Minibinder variants against the TRM112-like protein

The target was the multifunctional methyltransferase subunit TRM112-like protein.

Target sequence: MKLLTHNLLSSHVPGLRPGGGFPLRIEAAEVRVRPVPFNAAFVSRLVPRLRWDALREAAESLGRPSELPPEPTPGYEDDEEFLRRLHHVLLEVEVLEGSLQCPDSGRRFPISRGVPNLLLTEDEA

Starting binder sequence: GRPPLIRVTRRVAEEALREIRRILKKFGVTNENEIQILIDVAPDLMQEVPGTGDAIVNLEAIGKALRLFLDTPEAERAIEELLDRLERASQ

All structures and binding outcomes here are predictions, with no experimental measurements behind them.

1. The binder received I to T at position 37 and D to E at position 44, and computed binding went up. In binder helix 2, T37 kept the contacts with target F42 and L91 but lost V36. E44 kept the hydrogen bond to target T5 and traded P116 for M1 and K2, forming a backbone hydrogen bond and a salt bridge with K2, though near acidic E94. Its longer reach may have helped, but neither replacement was tested alone. Both were carried forward.

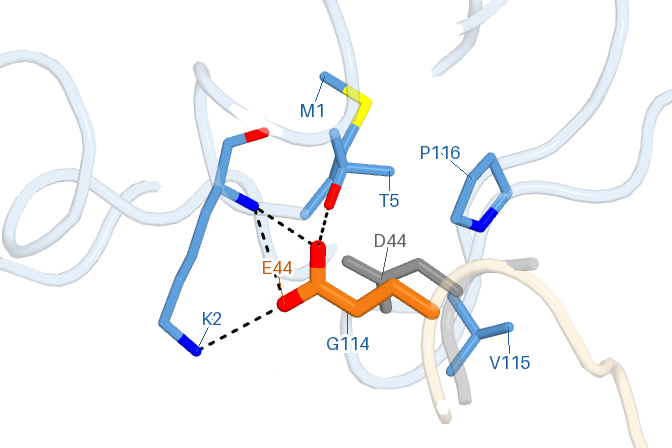
D to E at position 44, with the old side chain gray, the new one orange, and target residues including M1, K2, T5 and P116 blue. The close-ups each come from a single predicted structure, whose polar contacts are dashed; the discussion ignores those that don't recur across predictions.

2. I to L at position 56 with A to L at position 61 was predicted to be very harmful. In binder strand 3, L56 still lay against target L119. In helix 3, A61 had touched target L8, and L61 also reached L9, but binder L5 lost target L118 and binder E44 lost its salt bridge. The extra bulk at 61 may have disturbed the fit. Neither replacement was kept.

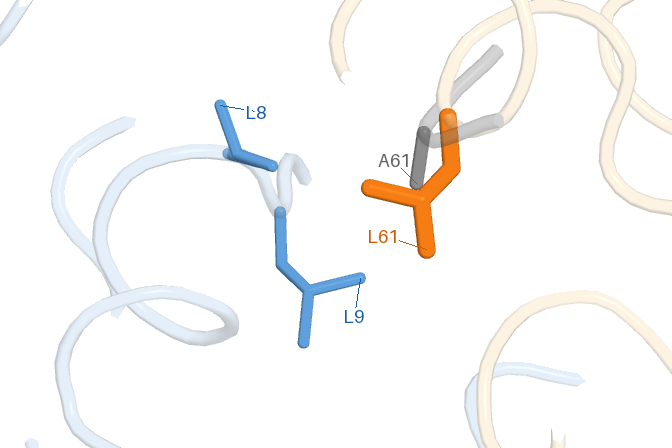
A to L at position 61, beside target L8 and L9.

3. With K to Y at position 64 and L to R at position 68, computed binding fell sharply. Binder K64 had touched target L8 and hydrogen-bonded to S10, whereas Y64 only grazed the surface. R68 gained hydrogen bonds to target N7, but lost L46 and brought a positive charge near R51. The new polar contacts probably could not repay the lost nonpolar packing along helix 3, and the variant was dropped.

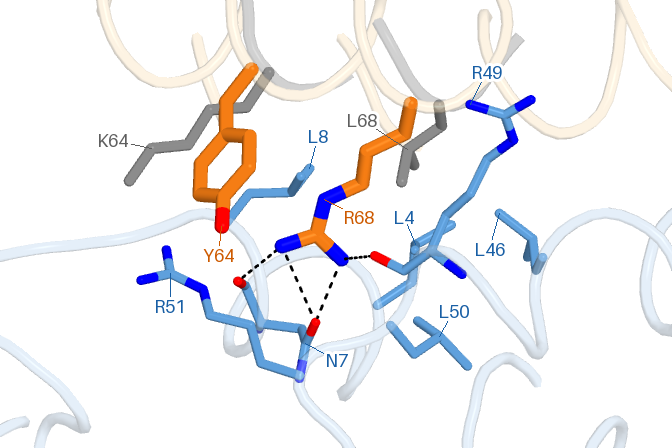
K to Y at position 64 and L to R at position 68, with target N7, L8, L46, R49 and R51.

4. V to F at position 41 and A to I at position 65 were predicted to diminish binding. F41 pressed against target K2, L4 and L91, which valine had only brushed, while I65 made little contact. Elsewhere, binder T37 lost target L91, binder L68 lost target L8, and the E44 salt bridge disappeared. The larger side chains seemed to fit at their neighbors' expense and were not retained.

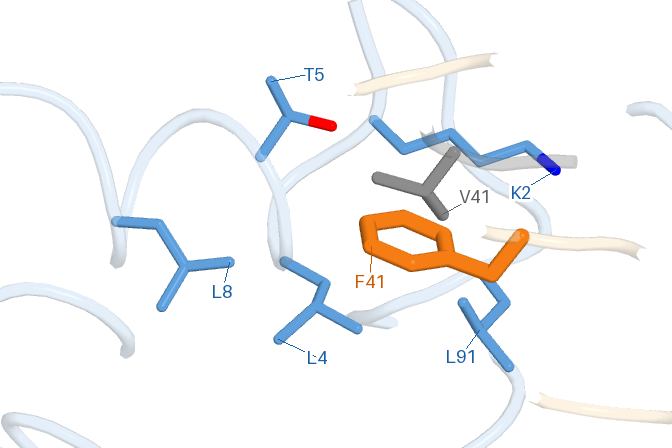
V to F at position 41, among target K2, L4, T5 and L91.

5. P to V at position 43 and N to M at position 58 sent computed binding far down. Binder P43 had skimmed target V115, and N58 had skimmed target L9 and L118. Neither new residue held a stable contact, and the binder lost packing on target H12 and L118 and a salt bridge to R45, despite gains elsewhere. The local contacts did not explain so large a drop. The variant was set aside.

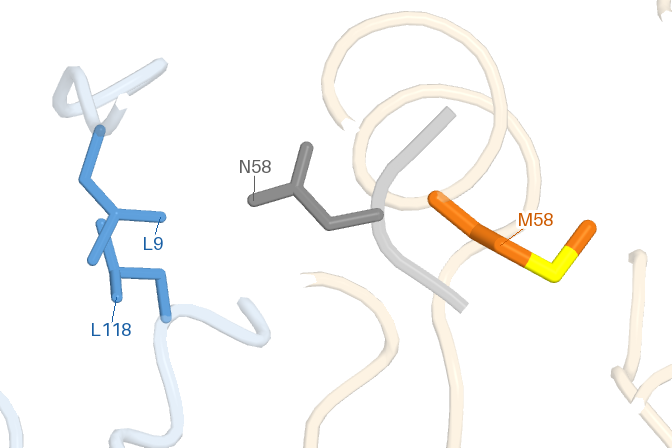
N to M at position 58, near target L9 and L118.

6. A to R at position 61 with F to D at position 69 was predicted to diminish binding greatly. Binder F69 had covered target F42, R45 and L46, whereas D69 offered only a salt bridge to R45. R61 added a hydrogen bond to target T5, while binder E44 lost its packing and salt bridge with target K2. Charge beside a hydrophobic patch and crowding at 61 were both plausible costs. Neither replacement was kept.

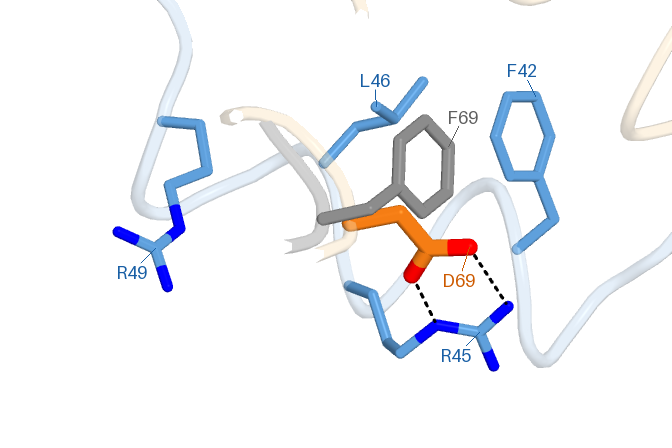
F to D at position 69, with target F42, R45, L46 and R49.

7. Q to A at position 47 and F to V at position 69 were predicted to boost binding. In binder strand 2, A47 kept target N117 but gave up V115. V69 kept target F42 and R45 but gave up L46, and binder L38 now reached F42. Smaller side chains may have let the surfaces settle together, though their separate effects were unknown. This became the best design so far.

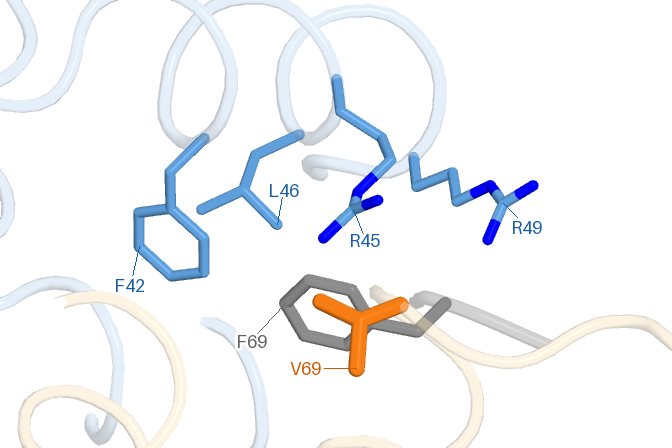
F to V at position 69, with target F42, R45, L46 and R49.

8. After E to R at position 44 and L to Q at position 45, computed binding went down. R44 found no lasting partner, forfeiting glutamate's contacts with target M1, K2 and T5. Binder position 45 merely exchanged glancing contacts with target T5 and L9 for others with G114 and V115. Losing the hydrogen bonds at the target's N-terminus was the likely cost, and the variant was dropped.

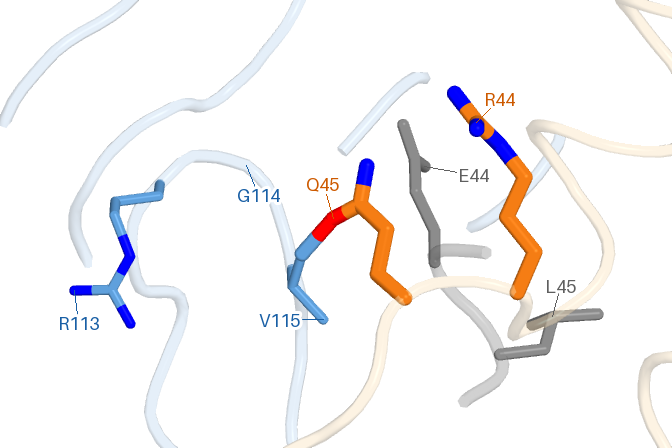
E to R at position 44 and L to Q at position 45, with the old binder laid onto the new pose near target R113, G114 and V115.

9. E to Y at position 44 with A to M at position 61 was predicted to be harmful. M61 extended from target L8 to T5 and L9, but Y44 kept none of glutamate's interactions, and binder A47 lost target N117. The added packing apparently did not make up for these losses. The best design so far was unchanged.

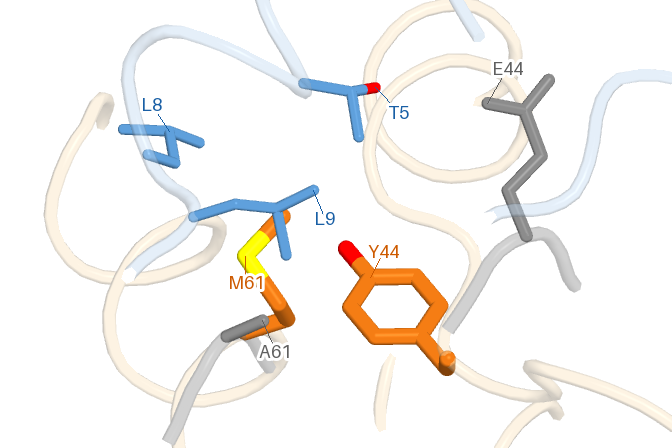
E to Y at position 44 and A to M at position 61, with the old binder laid onto the new pose near target T5, L8 and L9.

10. T to I at position 37 and P to K at position 43 raised computed binding. The restored isoleucine touched target V36 as well as F42 and L91, a nonpolar group suited to it. K43, like proline, only brushed target V115. Binder N33 and V41 gained packing on target P37 and L4 respectively, although binder L38 and V69 loosened from F42. Either replacement could have contributed, and both were carried forward.

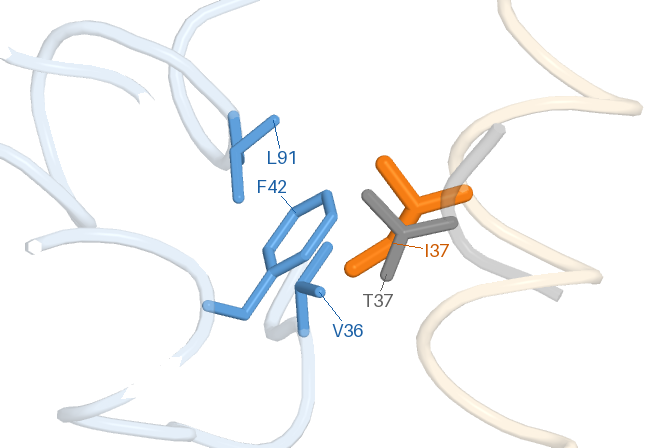
T to I at position 37, with target V36, F42 and L91.

11. L to I at position 5 and L to G at position 70 were predicted to be harmless. In binder strand 1, I5 met target L118 and L119 just as leucine had. Loop position 70 hardly reached target R49 with or without a side chain, so there was presumably little to lose. With no clear gain, the pair was not adopted.

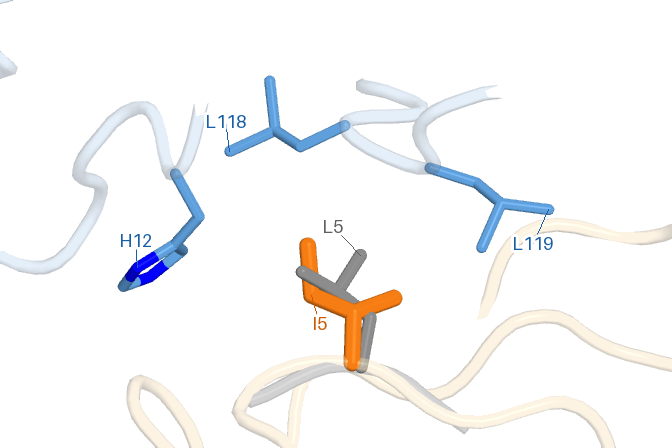
L to I at position 5, with target H12, L118 and L119.

12. V to N at position 41 and E to Q at position 44 left computed binding about level. N41 stayed against target L4 and hydrogen-bonded to T5. Q44 preserved the hydrogen bonds to target T5 and the K2 backbone, and turned the like-charge approach to E94 into another hydrogen bond. This suggested that reach and hydrogen bonding mattered more than charge at 44. The best design so far stayed in place.

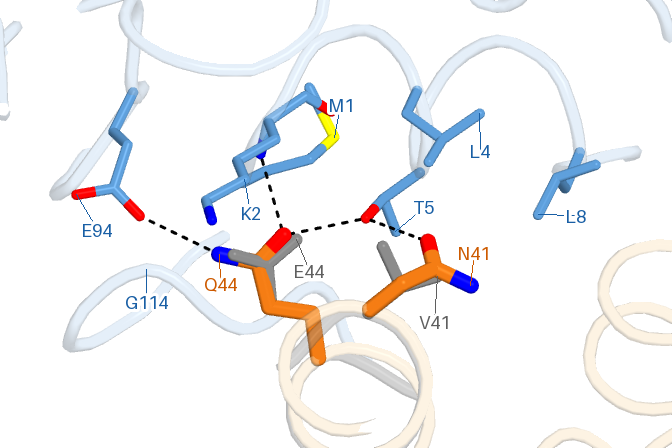
V to N at position 41 and E to Q at position 44, with target M1, K2, L4, T5 and E94.

13. E to F at position 44 with R to E at position 67 was predicted to diminish binding. F44 lay against target G114 and V115 instead of M1, K2 and T5, and binder V41 and A61 also lost packing. E67 retained the hydrogen bond from its backbone to target R49. The contacts pointed to position 44, although the charge reversal at 67 could not be excluded. The variant was discarded.

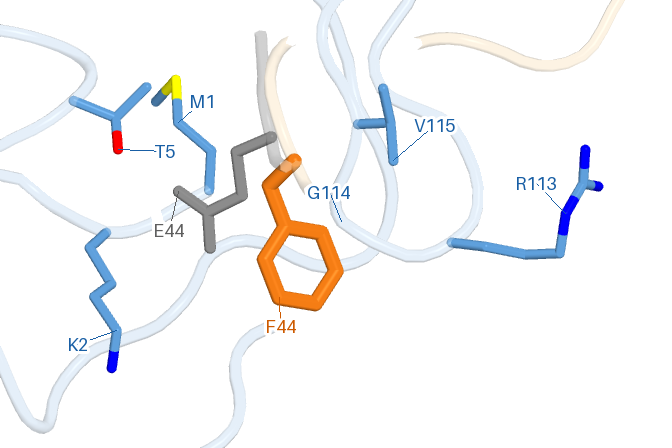
E to F at position 44, with target M1, K2, T5, G114 and V115.

14. With E to I at position 34 and N to W at position 58, computed binding dropped steeply. I34 still touched target N39 and F42 but could not supply glutamate's hydrogen bond to N39. W58 lost asparagine's faint contacts and found no stable ones. The binder shifted, its P4 and L5 losing target H12 and L118 respectively, perhaps to accommodate the bulky tryptophan. Neither replacement was kept.

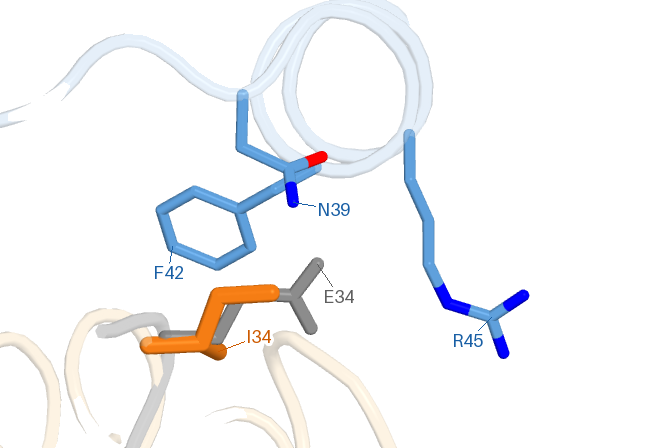
E to I at position 34, with target N39, F42 and R45.

15. E to W at position 44 and M to I at position 46 were predicted to be very harmful. Like phenylalanine, W44 rested on target G114 and V115 and gave up the hydrogen bonds to K2 and T5. Binder position 46 only grazed target V115 before and after, making tryptophan the likelier cause. The variant was dropped.

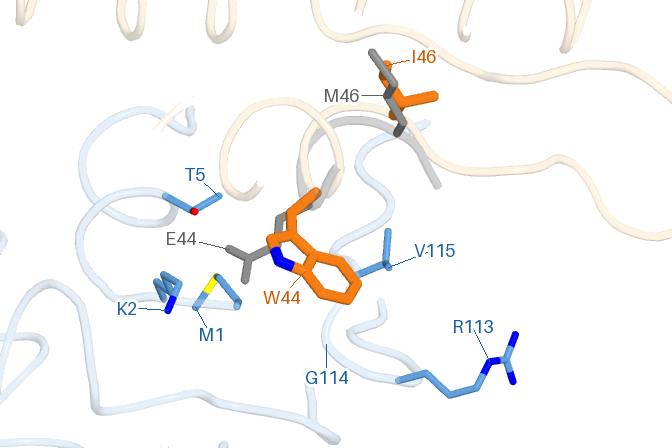
E to W at position 44 and M to I at position 46, with target M1, K2, T5, G114 and V115.

16. I to L at position 56 with R to M at position 67 made little difference to computed binding. L56 kept target L119 and added L118. M67 preserved the hydrogen bond to target R49, which came from the binder's backbone. The tolerance of L56 here suggested that L61 had been the main problem in variant 2. The pair was not carried forward.

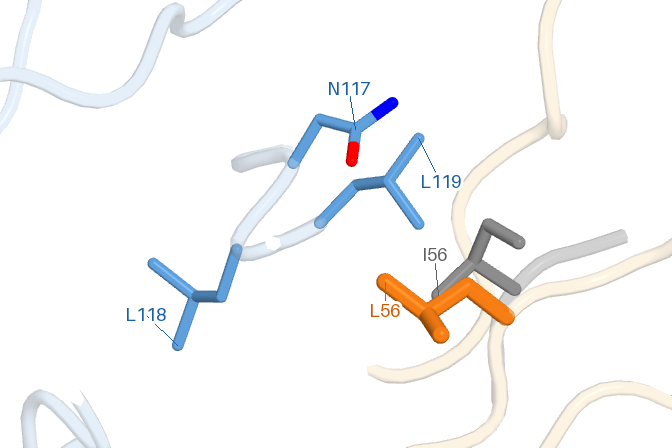
I to L at position 56, with target N117, L118 and L119.

17. V to W at position 41 and I to H at position 56 were predicted to diminish binding severely. Both kept their earlier packing, while W41 added target L8 and a hydrogen bond to T5, and H56 bonded to target N117. However, binder N33, E34 and L45 lost their respective interactions with target P37, N39 and T5. The large ring may have unsettled helix 2, or histidine may have suited its leucine neighbor poorly. Neither was retained.

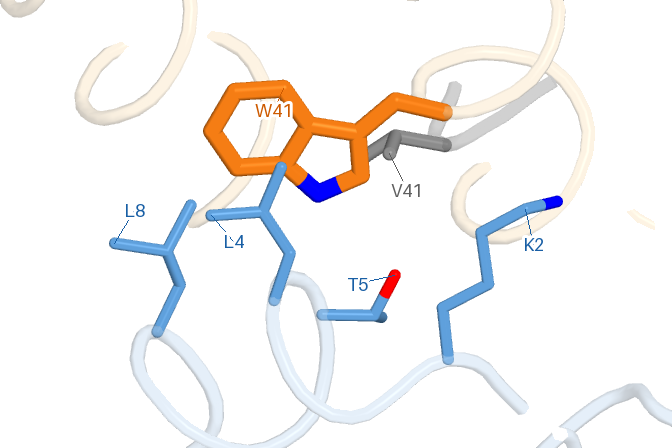
V to W at position 41, with target K2, L4, T5 and L8.

18. M to L at position 46 and V to L at position 69 were predicted to be harmless. Binder position 46 remained at the fringe of target V115. L69 made firmer contact with target F42 than valine had, while binder L68 lost packing on target R49 and binder N33 left target P37. Gains and losses appeared to balance, and the best design so far stood.

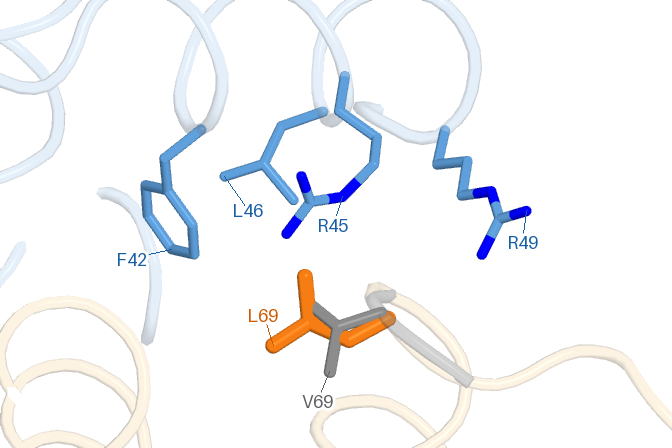
V to L at position 69, with target F42, R45, L46 and R49.

The best design overall was variant 10, with computed binding far above the start and a confidently predicted interface. It carried P to K at position 43, D to E at position 44, Q to A at position 47 and F to V at position 69.

Final binder sequence: GRPPLIRVTRRVAEEALREIRRILKKFGVTNENEIQILIDVAKELMAEVPGTGDAIVNLEAIGKALRLVLDTPEAERAIEELLDRLERASQ

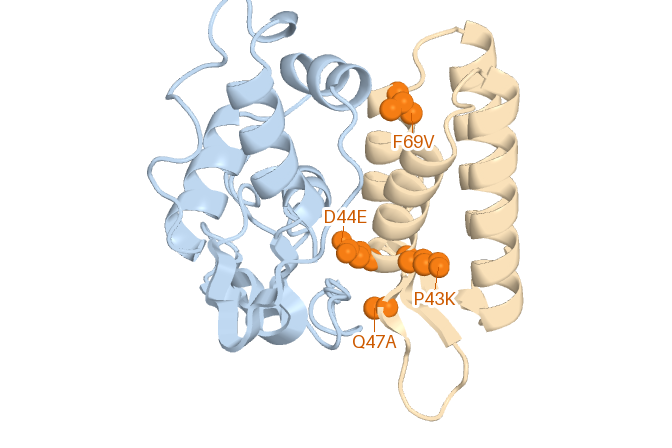
The whole final complex, with the target pale blue, the binder pale orange, and side chains that differ from the start as orange spheres.

The predictions favored glutamate or glutamine at binder position 44, hydrogen-bonding to target T5 and the K2 backbone. Around it they favored moderately sized nonpolar side chains: binder I37 against target V36, F42 and L91, binder L68 against target L4, L8, L46 and R49, and leucine or isoleucine at positions 5 and 56 against target L118 and L119. Valine or leucine suited position 69, valine or asparagine position 41, and alanine position 61. The best model also held polar links from binder E34, E60 and D71 to target N39, H12 and R49, respectively.

Predicted binding was lower in variants with aromatics at 41 or 44, arginine at 44 or 68, aspartate at 69, or larger residues at 58 or 61, although each came with a second replacement. Overall, the predictions favored preserving the hydrogen bonds at the target's N-terminus and avoiding bulk that gained local contacts at the cost of others across the interface.